Client: The target is Cys-tRNA(Pro)/Cys-tRNA(Cys) deacylase.
Target sequence: MGKKADKTNVMRILDQKKIEYNYYSYETKNLSGVQVATSLGEDLAKVFKTLVTVGKSKEHYVFMVPVEKELDLKKAAKAAGEKSLEMIPQKELLPLTGYVHGGCSPIGMKKQFETFIDSTAENCETIYFSGGRVGHQIQLTLSDLSKVIRIGLADITKDS
Starting binder sequence: SLLALAAFVFTAAYYGNPSKEEIKELVEVDKENFKKLNKKQLEQSLKNFERLLKYVQRQKEESDYKEAWKVAEEGIEEAIEDLRKLLAEQ

This is the structural model for those sequences.
Amino acid sequence: MGKKADKTNVMRILDQKKIEYNYYSYETKNLSGVQVATSLGEDLAKVFKTLVTVGKSKEHYVFMVPVEKELDLKKAAKAAGEKSLEMIPQKELLPLTGYVHGGCSPIGMKKQFETFIDSTAENCETIYFSGGRVGHQIQLTLSDLSKVIRIGLADITKDS
Amino acid sequence: SLLALAAFVFTAAYYGNPSKEEIKELVEVDKENFKKLNKKQLEQSLKNFERLLKYVQRQKEESDYKEAWKVAEEGIEEAIEDLRKLLAEQ
């Protein structure tokens, strides 16, 4: 209600690194007017999903793309330096990353993976992505995200 | 919230099998919160829900998860209806 009872691991990492961020959860249905405006009125082009792939090398690669767009596996393979990439099976997500579907954050994965974000993120003042649990979102700048994880920019979405 | 719903819905196509219960929880929108928005914010929110609706309808048509997508569609349609009513009152 009015207290910070349950921080995600993502939030704890951001706090430890003294990164300012905004946090949104569907559990807080009585949001302030500012939180309501942000959660309901922001452009979906600023909202990123986190996708995990595997290459022929058996190495894993993480891609952040706008939620409305689809990952282009061919462009993604080029960015990663792989001959080809495929999406990991859903059952592998939790043991590999520590996150479940819909709650996968680029921050705080069990292992460090090479990570890329679609180049459209450069045009966003802030971006939104998972806070590490279903229904939890983090908002911060790309610059601040790069202080927390090693992240590369690449053109990785399908045309049209 | 829209952000959480969008993140969940748009990743389902890659990972499969959202439950109706999970979707139902995410699509619940506190309608009193729409009343806190000014006209410009209502217009942007409506645009966002309309974009999300188009995506969900396409997924419902193309996906084996049609029950979950139908729940998402219904919740989004309800939100759009409420937003349009509020805009008409402006």

Consultant: Every structure and every binding outcome discussed here is computed by a model; none of it has been measured in an experiment.

Client: The first design combines Y15W, E28P and R51K. How does it compare with the starting binder?

Consultant: It scores below the starting binder, which stays the incumbent. Y15, in the binder's helix 1, lies against L51, M87, Q90, L93 and H101 of the target, and its side chain hydrogen-bonds to the backbone of V52. R51, in helix 3, forms salt bridges with the target's D43 and E68, while E28, in helix 2, touches nothing. With all three changes, the model finds no placement it trusts, so there are no new contacts to read. One likely contributor is P28, since proline fits poorly inside a helix, but the three changes are not separated.

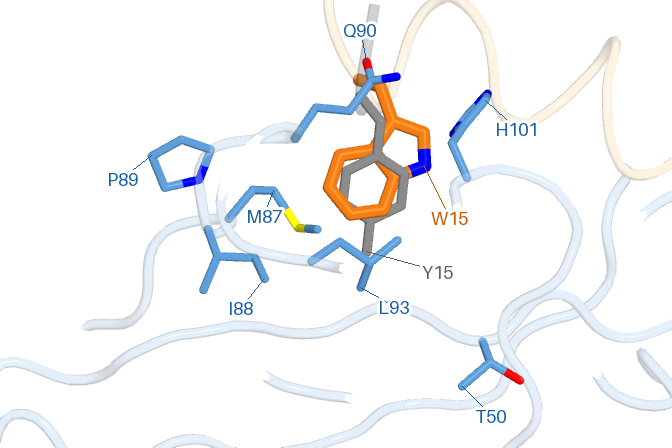
Close-up of Y15W, with the old side chain in gray, the new one in orange and target residues including M87, Q90, L93 and H101 in blue. Throughout, dashed lines are the polar contacts of just the one model drawn; the discussion ignores those that don't recur across predictions.

Client: D30E is a single change in helix 2. What does it do?

Consultant: Predicted binding is reduced, and the incumbent stands. D30 makes no lasting contact with the target, and E keeps the negative charge on a slightly longer side chain. The variant has no reliable predicted pose, so the contacts do not explain the result.

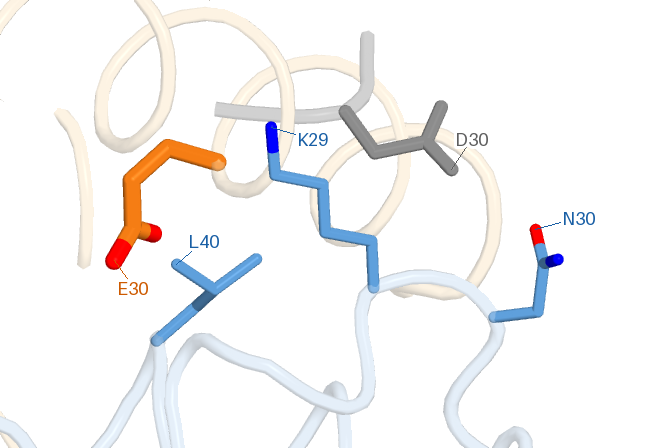
Close-up of D30E, the variant laid onto the earlier design's pose, with target residues K29, N30 and L40.

Client: Next come Y14E in helix 1, and Q44M and E62K in helix 3. What is the outcome?

Consultant: This design is computed to be favorable by a large margin, and it becomes the new incumbent, carrying E14, M44 and K62. Y14 leaned on the target's L51 and M87, and its side chain hydrogen-bonded to the backbone of L71. E14 keeps that hydrogen bond and the L51 contact, and adds a salt bridge with K49. M44 reaches E42 and D43 as well as G41, the one residue Q44 touched. K62 forms a salt bridge with the target's E70, though K158, also positive, is close by. Better charge pairing probably helps, but the gain belongs to the trio.

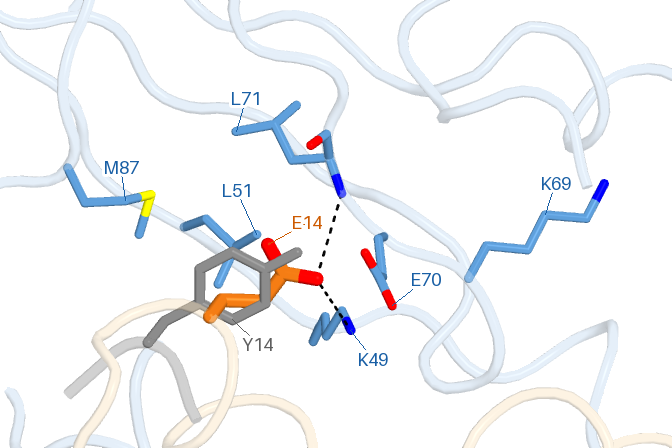
Close-up of Y14E, with target residues K49, L51, K69, E70, L71 and M87.

Client: What about L3M and Y15F in helix 1, together with R58F in helix 3?

Consultant: They are predicted to weaken binding greatly, so the incumbent is kept. In it, L3 sits against S39, E42, L44 and V47 of the target. The Y15 side chain hydrogen-bonds to the backbone of V52, and R58 forms a salt bridge with E70 and a side-chain hydrogen bond to the backbone of E68. The combined variant gives no dependable pose. F has neither the hydroxyl of Y nor the charge of R, so losing those polar links may be part of the cost. L3M cannot be judged separately.

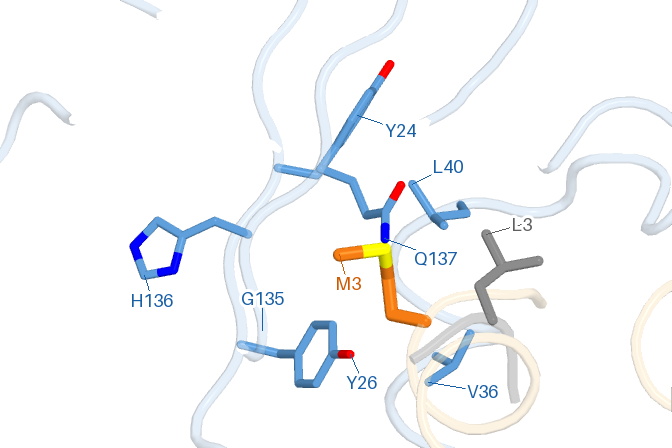
Close-up of L3M, with target residues Y24, Y26, V36, L40, G135, H136 and Q137.

Client: Suppose the incumbent takes F8W and E14S in helix 1, and N17Q in the loop after it.

Consultant: That design is inferior by the score, and the incumbent remains. W8 still meets H101 and V134 of the target but loses G102. S14 keeps a hydrogen bond to K49 and contact with L51, but gives up the salt bridge and the link to the backbone of L71. N17 hydrogen-bonds to the target's Q90, whereas Q17 makes no lasting contact. Since S carries no charge, weaker pairing with K49 is a plausible reason, though the other two changes may matter as well.

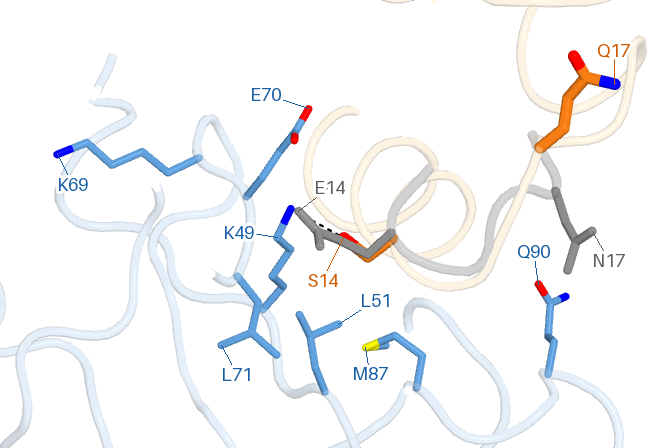
Close-up of E14S and N17Q, with target residues including K49, L51, E70, L71 and Q90.

Client: And F10Y in helix 1 with S45F in helix 3?

Consultant: The pair scores below the incumbent, which is retained. Y10 keeps F10's contacts with V67 and E68 and gains a backbone hydrogen bond to K49, one that does not involve the new hydroxyl. S45's side chain hydrogen-bonds to the backbone of L40 on the target; F45 only brushes V36. The whole pose also shifts, and L3 trades E42 and L44 for Y26. F45 is bulky and cannot make the hydrogen bond that S45 made, which may contribute, but the two changes are not tested apart.

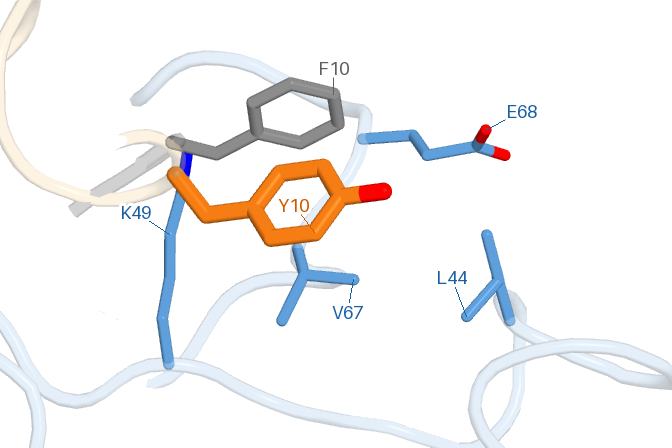
Close-up of F10Y, with target residues L44, K49, V67 and E68.

Client: D30 comes up again, this time as D30L alone on the current incumbent. Does a nonpolar side chain behave differently there?

Consultant: It is computed to be unfavorable, by a large margin, and is not carried forward. Neither D30 nor L30 has a lasting partner on the target. Elsewhere, L3 loses E42 and L44 but gains Y128, N33 gains V36, and E14 loses its packing against K49. An exposed nonpolar side chain with nothing to cover is a possible reason, but the size of the drop is not explained by these contacts.

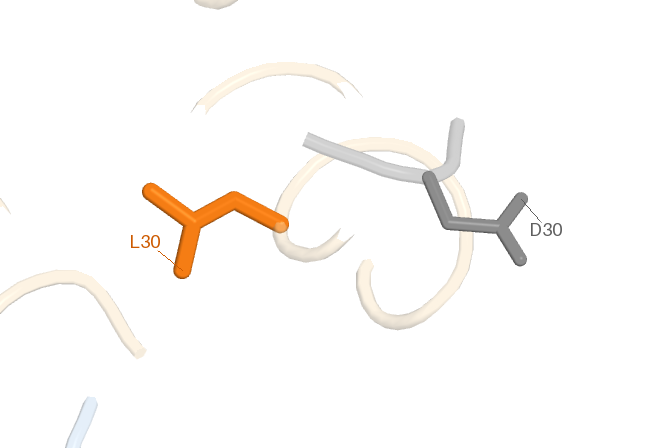
Close-up of D30L, with the old binder laid onto the new pose; no target residue is close enough to be drawn.

Client: The next design has three changes: E25L in helix 2, L37Q in the loop after it, and Q41P in helix 3.

Consultant: Predicted binding is much reduced, and the incumbent holds its place. L37 rests on the target's L40, Q41 only skims L40 and G41, and E25 has no lasting contact. The model cannot place the variant with confidence. Putting polar Q where L met a nonpolar residue is one plausible cost. P41 inside a helix is another suspect, and nothing here separates them.

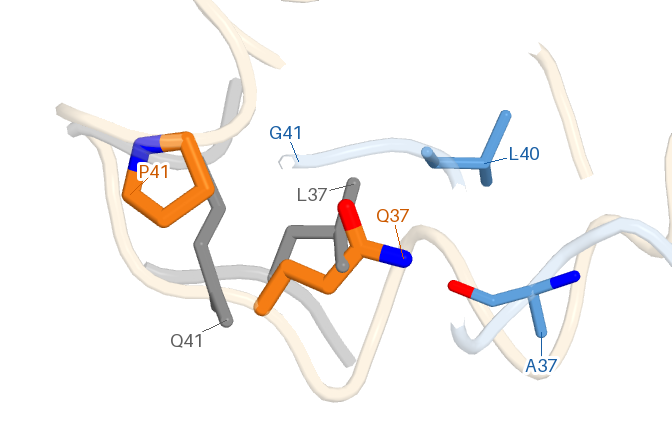
Close-up of L37Q and Q41P, the variant laid onto the earlier design's pose, with target residues A37, L40 and G41.

Client: Now A6L in helix 1, N33L in helix 2 and R51L in helix 3. All three add nonpolar side chains.

Consultant: The set is predicted to weaken binding, so the incumbent does not change. Two of the changes do find nonpolar neighbors on the target: L6 reaches L44, and L33 reaches V36. R51, however, had a salt bridge with D43 and contacts with L44 and E68, and L51 replaces none of them. L3 also loses L44, and N17 loses its hydrogen bond to Q90. The missing positive charge at 51 probably outweighs the new contacts, although R51L is not tested alone.

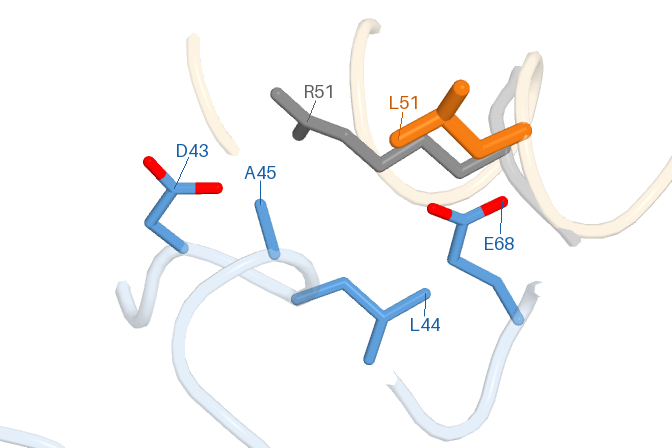
Close-up of R51L, with target residues D43, L44, A45 and E68.

Client: What if R51 stays and the changes are A7L in helix 1, N33V in helix 2 and K62R in helix 3?

Consultant: This one is also inferior by the score, and the incumbent stays. L7 rests on the target's K49 and V67, where A7 merely grazed V67, and V33 meets V36. R62 keeps the salt bridge with E70 and, like K62, lies near K158. The only listed loss is N17's hydrogen bond to Q90. On contacts alone the design looks no poorer, so the lower score is largely unexplained.

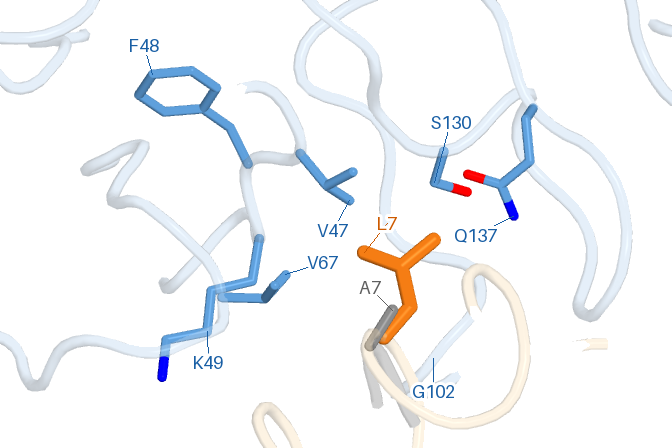
Close-up of A7L, with target residues including V47, K49, V67, G102 and Q137.

Client: How do E14K in helix 1 and F34L in helix 2 fare together?

Consultant: Far below the incumbent by the score, so neither is kept. E14 holds K49 of the target through a salt bridge, and F34 lies against L40. The variant has no trustworthy pose. K14 would bring a positive charge toward the positive K49, a likely source of trouble, but F34L could share the blame.

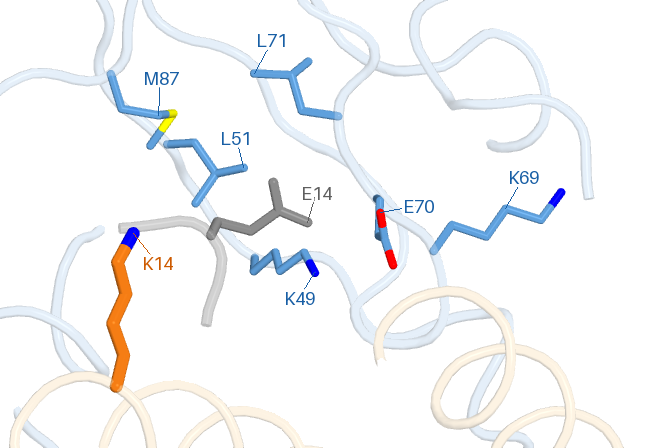
Close-up of E14K, the variant laid onto the earlier design's pose, with target residues including K49, L51, E70 and L71.

Client: V29F is a single change in helix 2, swapping a small nonpolar side chain for a large aromatic one. What is its effect?

Consultant: It is computed to be unfavorable, and V29 stays in the incumbent. V29 touches V36 of the target, while F29 has no lasting contact. Y15 picks up H101, but E14 loses E70, M44 loses E42, and N17 loses its hydrogen bond to Q90. The larger ring may simply not fit where V does.

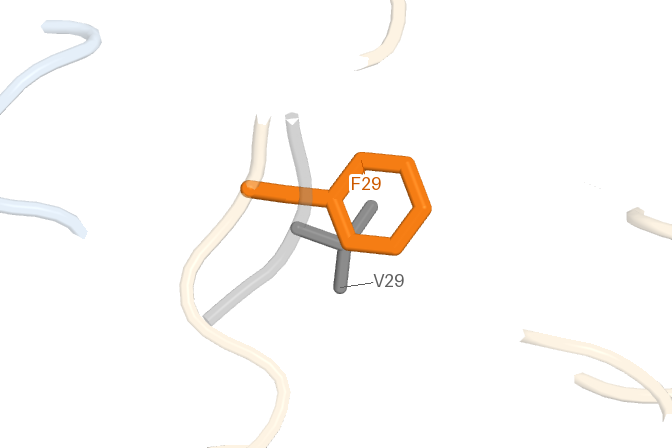
Close-up of V29F, with the old binder laid onto the new pose; no target residue is close enough to be drawn.

Client: Then L3V and F10Y in helix 1, with N17K in the following loop.

Consultant: Together they are predicted to weaken binding by a wide margin, and the incumbent is unchanged. V3 keeps S39 and V47 and adds Y128 and Q137, but loses E42 and L44. Y10 touches the same V67 and E68 as F10. K17 only grazes Q90 and H101, without N17's hydrogen bond, and E14 no longer packs against K49 or E70. An added positive charge near K49 might disturb that region, but this is tentative, and no single change can be held responsible.

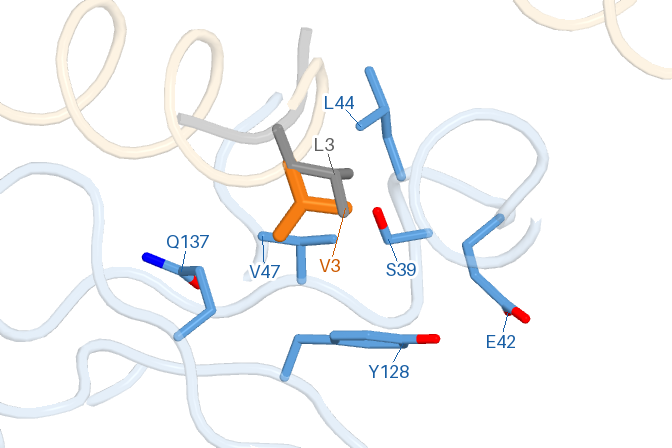
Close-up of L3V, with target residues S39, E42, L44, V47, Y128 and Q137.

Client: L5Y and F8Y place two tyrosines in helix 1. What do they do?

Consultant: The pair is predicted to strengthen binding, and both join the incumbent. The contacts say little about why. Neither L5 nor Y5 has a lasting partner on the target, and Y8 touches the same H101, G102 and V134 as F8. A7 gains V67, while F49 loses L40. The added hydroxyls make the helix surface more polar, but the contacts do not show that this causes the gain.

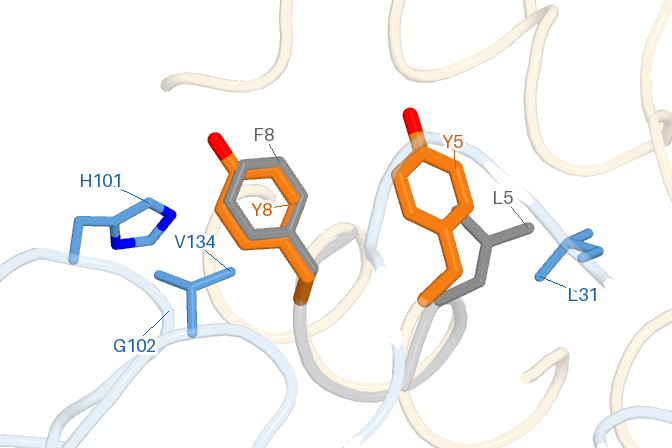
Close-up of F8Y and L5Y, with target residues L31, H101, G102 and V134.

Client: E14R now puts a positive charge at position 14 with no other change. Where does it land?

Consultant: Well below the incumbent, which keeps E14. R14 retains L51 and gains M87, but the salt bridge with K49 and the hydrogen bond to the backbone of L71 are gone. N17 also loses Q90, and L52 loses L44. Like charges at R14 and the target's K49 are the probable reason, and here the change stands alone.

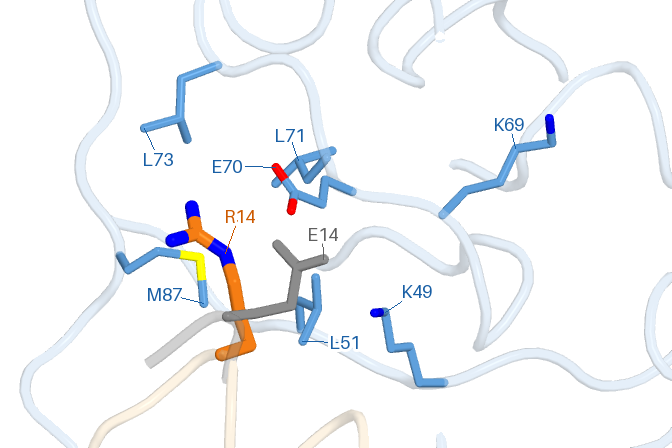
Close-up of E14R, with target residues including K49, L51, E70, L71 and M87.

Client: What happens with N33Q in helix 2 and R58D in helix 3?

Consultant: Predicted binding is reduced, and the incumbent persists. Q33 makes fuller contact with the target's V36 than N33 did. R58 had a salt bridge with E70 and a side-chain hydrogen bond to the backbone of E68, and D58 has no lasting contact. A negative side chain cannot pair with E70, which probably costs more than Q33 returns, though the two are not separated.

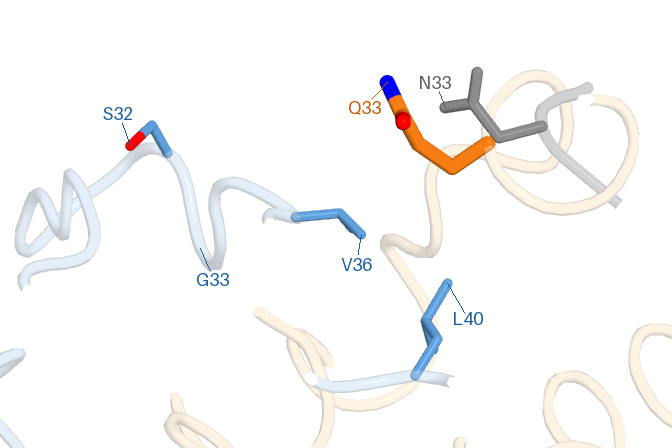
Close-up of N33Q, with target residues S32, G33, V36 and L40.

Client: The incumbent now has Y5 and Y8. What does D30L do in this context?

Consultant: It is superior by the score, by a large margin, and L30 becomes part of the incumbent. The same change was strongly unfavorable before the two tyrosines were present. D30 only skimmed G33 of the target, whereas L30 now rests against L40, a nonpolar match that may be part of the reason. The pose moves too. S1 gains backbone hydrogen bonds to Y26 and Q137 and contact with Y128, while Y8 leaves H101 and G102, and F10 leaves V67.

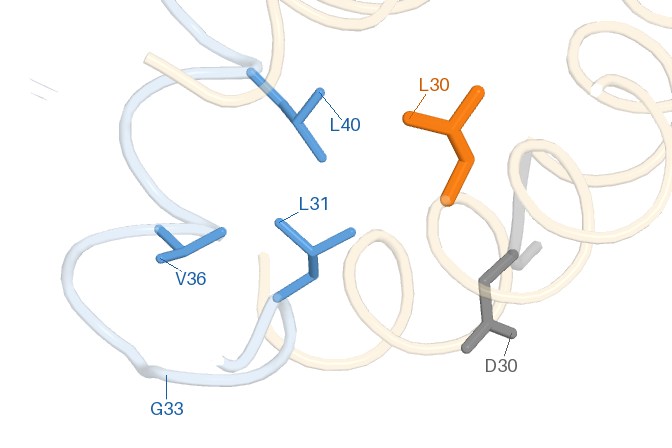
Close-up of D30L, with target residues L31, G33, V36 and L40.

Client: And Y5E in helix 1, K36E in helix 2 and K62L in helix 3, all on that new incumbent?

Consultant: Predicted binding is essentially unchanged, so the incumbent is kept. E5 holds on to Y26, loses L31 and gains a hydrogen bond to Q137, and E36 still touches A37. L62 gives up the salt bridge with the target's E70, but R58 and Q59 of the binder now reach E70 instead. Against that, E14 loses its salt bridge with K49, and L37 loses L40. These gains and losses may roughly cancel.

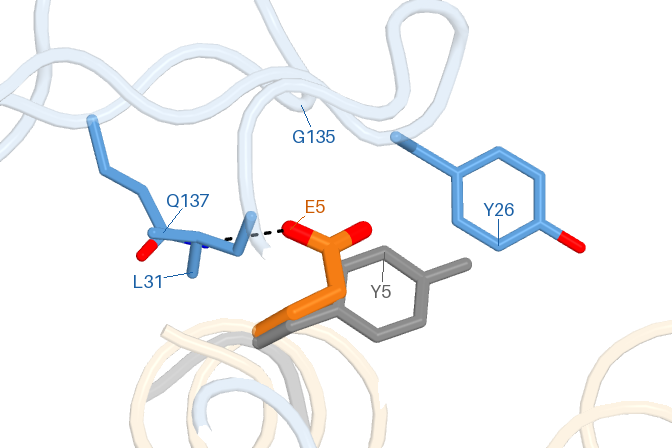
Close-up of Y5E, with target residues Y26, L31, G135 and Q137.

Client: Which design is best overall, and what separates it from the starting binder?

Consultant: The best is the one completed by D30L. It differs from the start by L5Y, F8Y, Y14E, D30L, Q44M and E62K, and it scores far above it. Whether it truly binds is unknown.
Final binder sequence: SLLAYAAYVFTAAEYGNPSKEEIKELVEVLKENFKKLNKKQLEMSLKNFERLLKYVQRQKEKSDYKEAWKVAEEGIEEAIEDLRKLLAEQ

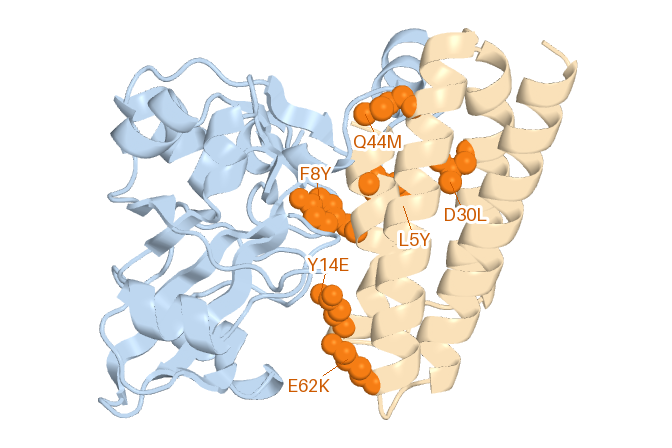
The whole final complex, with the target in pale blue, the binder in pale orange and the side chains that differ from the start as orange spheres.

Client: What, then, does this target want from a binder?

Consultant: The predictions favor charge pairing around a nonpolar core. The clearest position is 14, where an acid suits the target's K49: R alone is strongly unfavorable, and K and S also score below, though in company. At 51, R faces D43 and E68. Both K and L there belong to weaker designs, but neither is tested alone. At 62, K pairs with E70, yet the last design shows that neighbors can take over that role.

The core centers on the target's L40, with A37 and L44 nearby. L30, F34, L37 and F49 of the binder meet L40, so nonpolar side chains are favored there. L30 depends on context: it helps only in the design that already has Y5 and Y8. V29 should stay small, since F alone scores below. L3 also suits this nonpolar patch, and both M and V appear in weaker designs, though never alone. The tyrosines at 5 and 8 are favored as a pair, for reasons the contacts leave open.

The predictions advise against a positive charge at 14 and a bulky ring at 29. More tentatively, they caution against proline within helices 2 and 3, and against losing the positive charge at 58. New contact is also no guarantee: L, V and Q at 33 all reach V36, yet every design carrying them scores below its incumbent.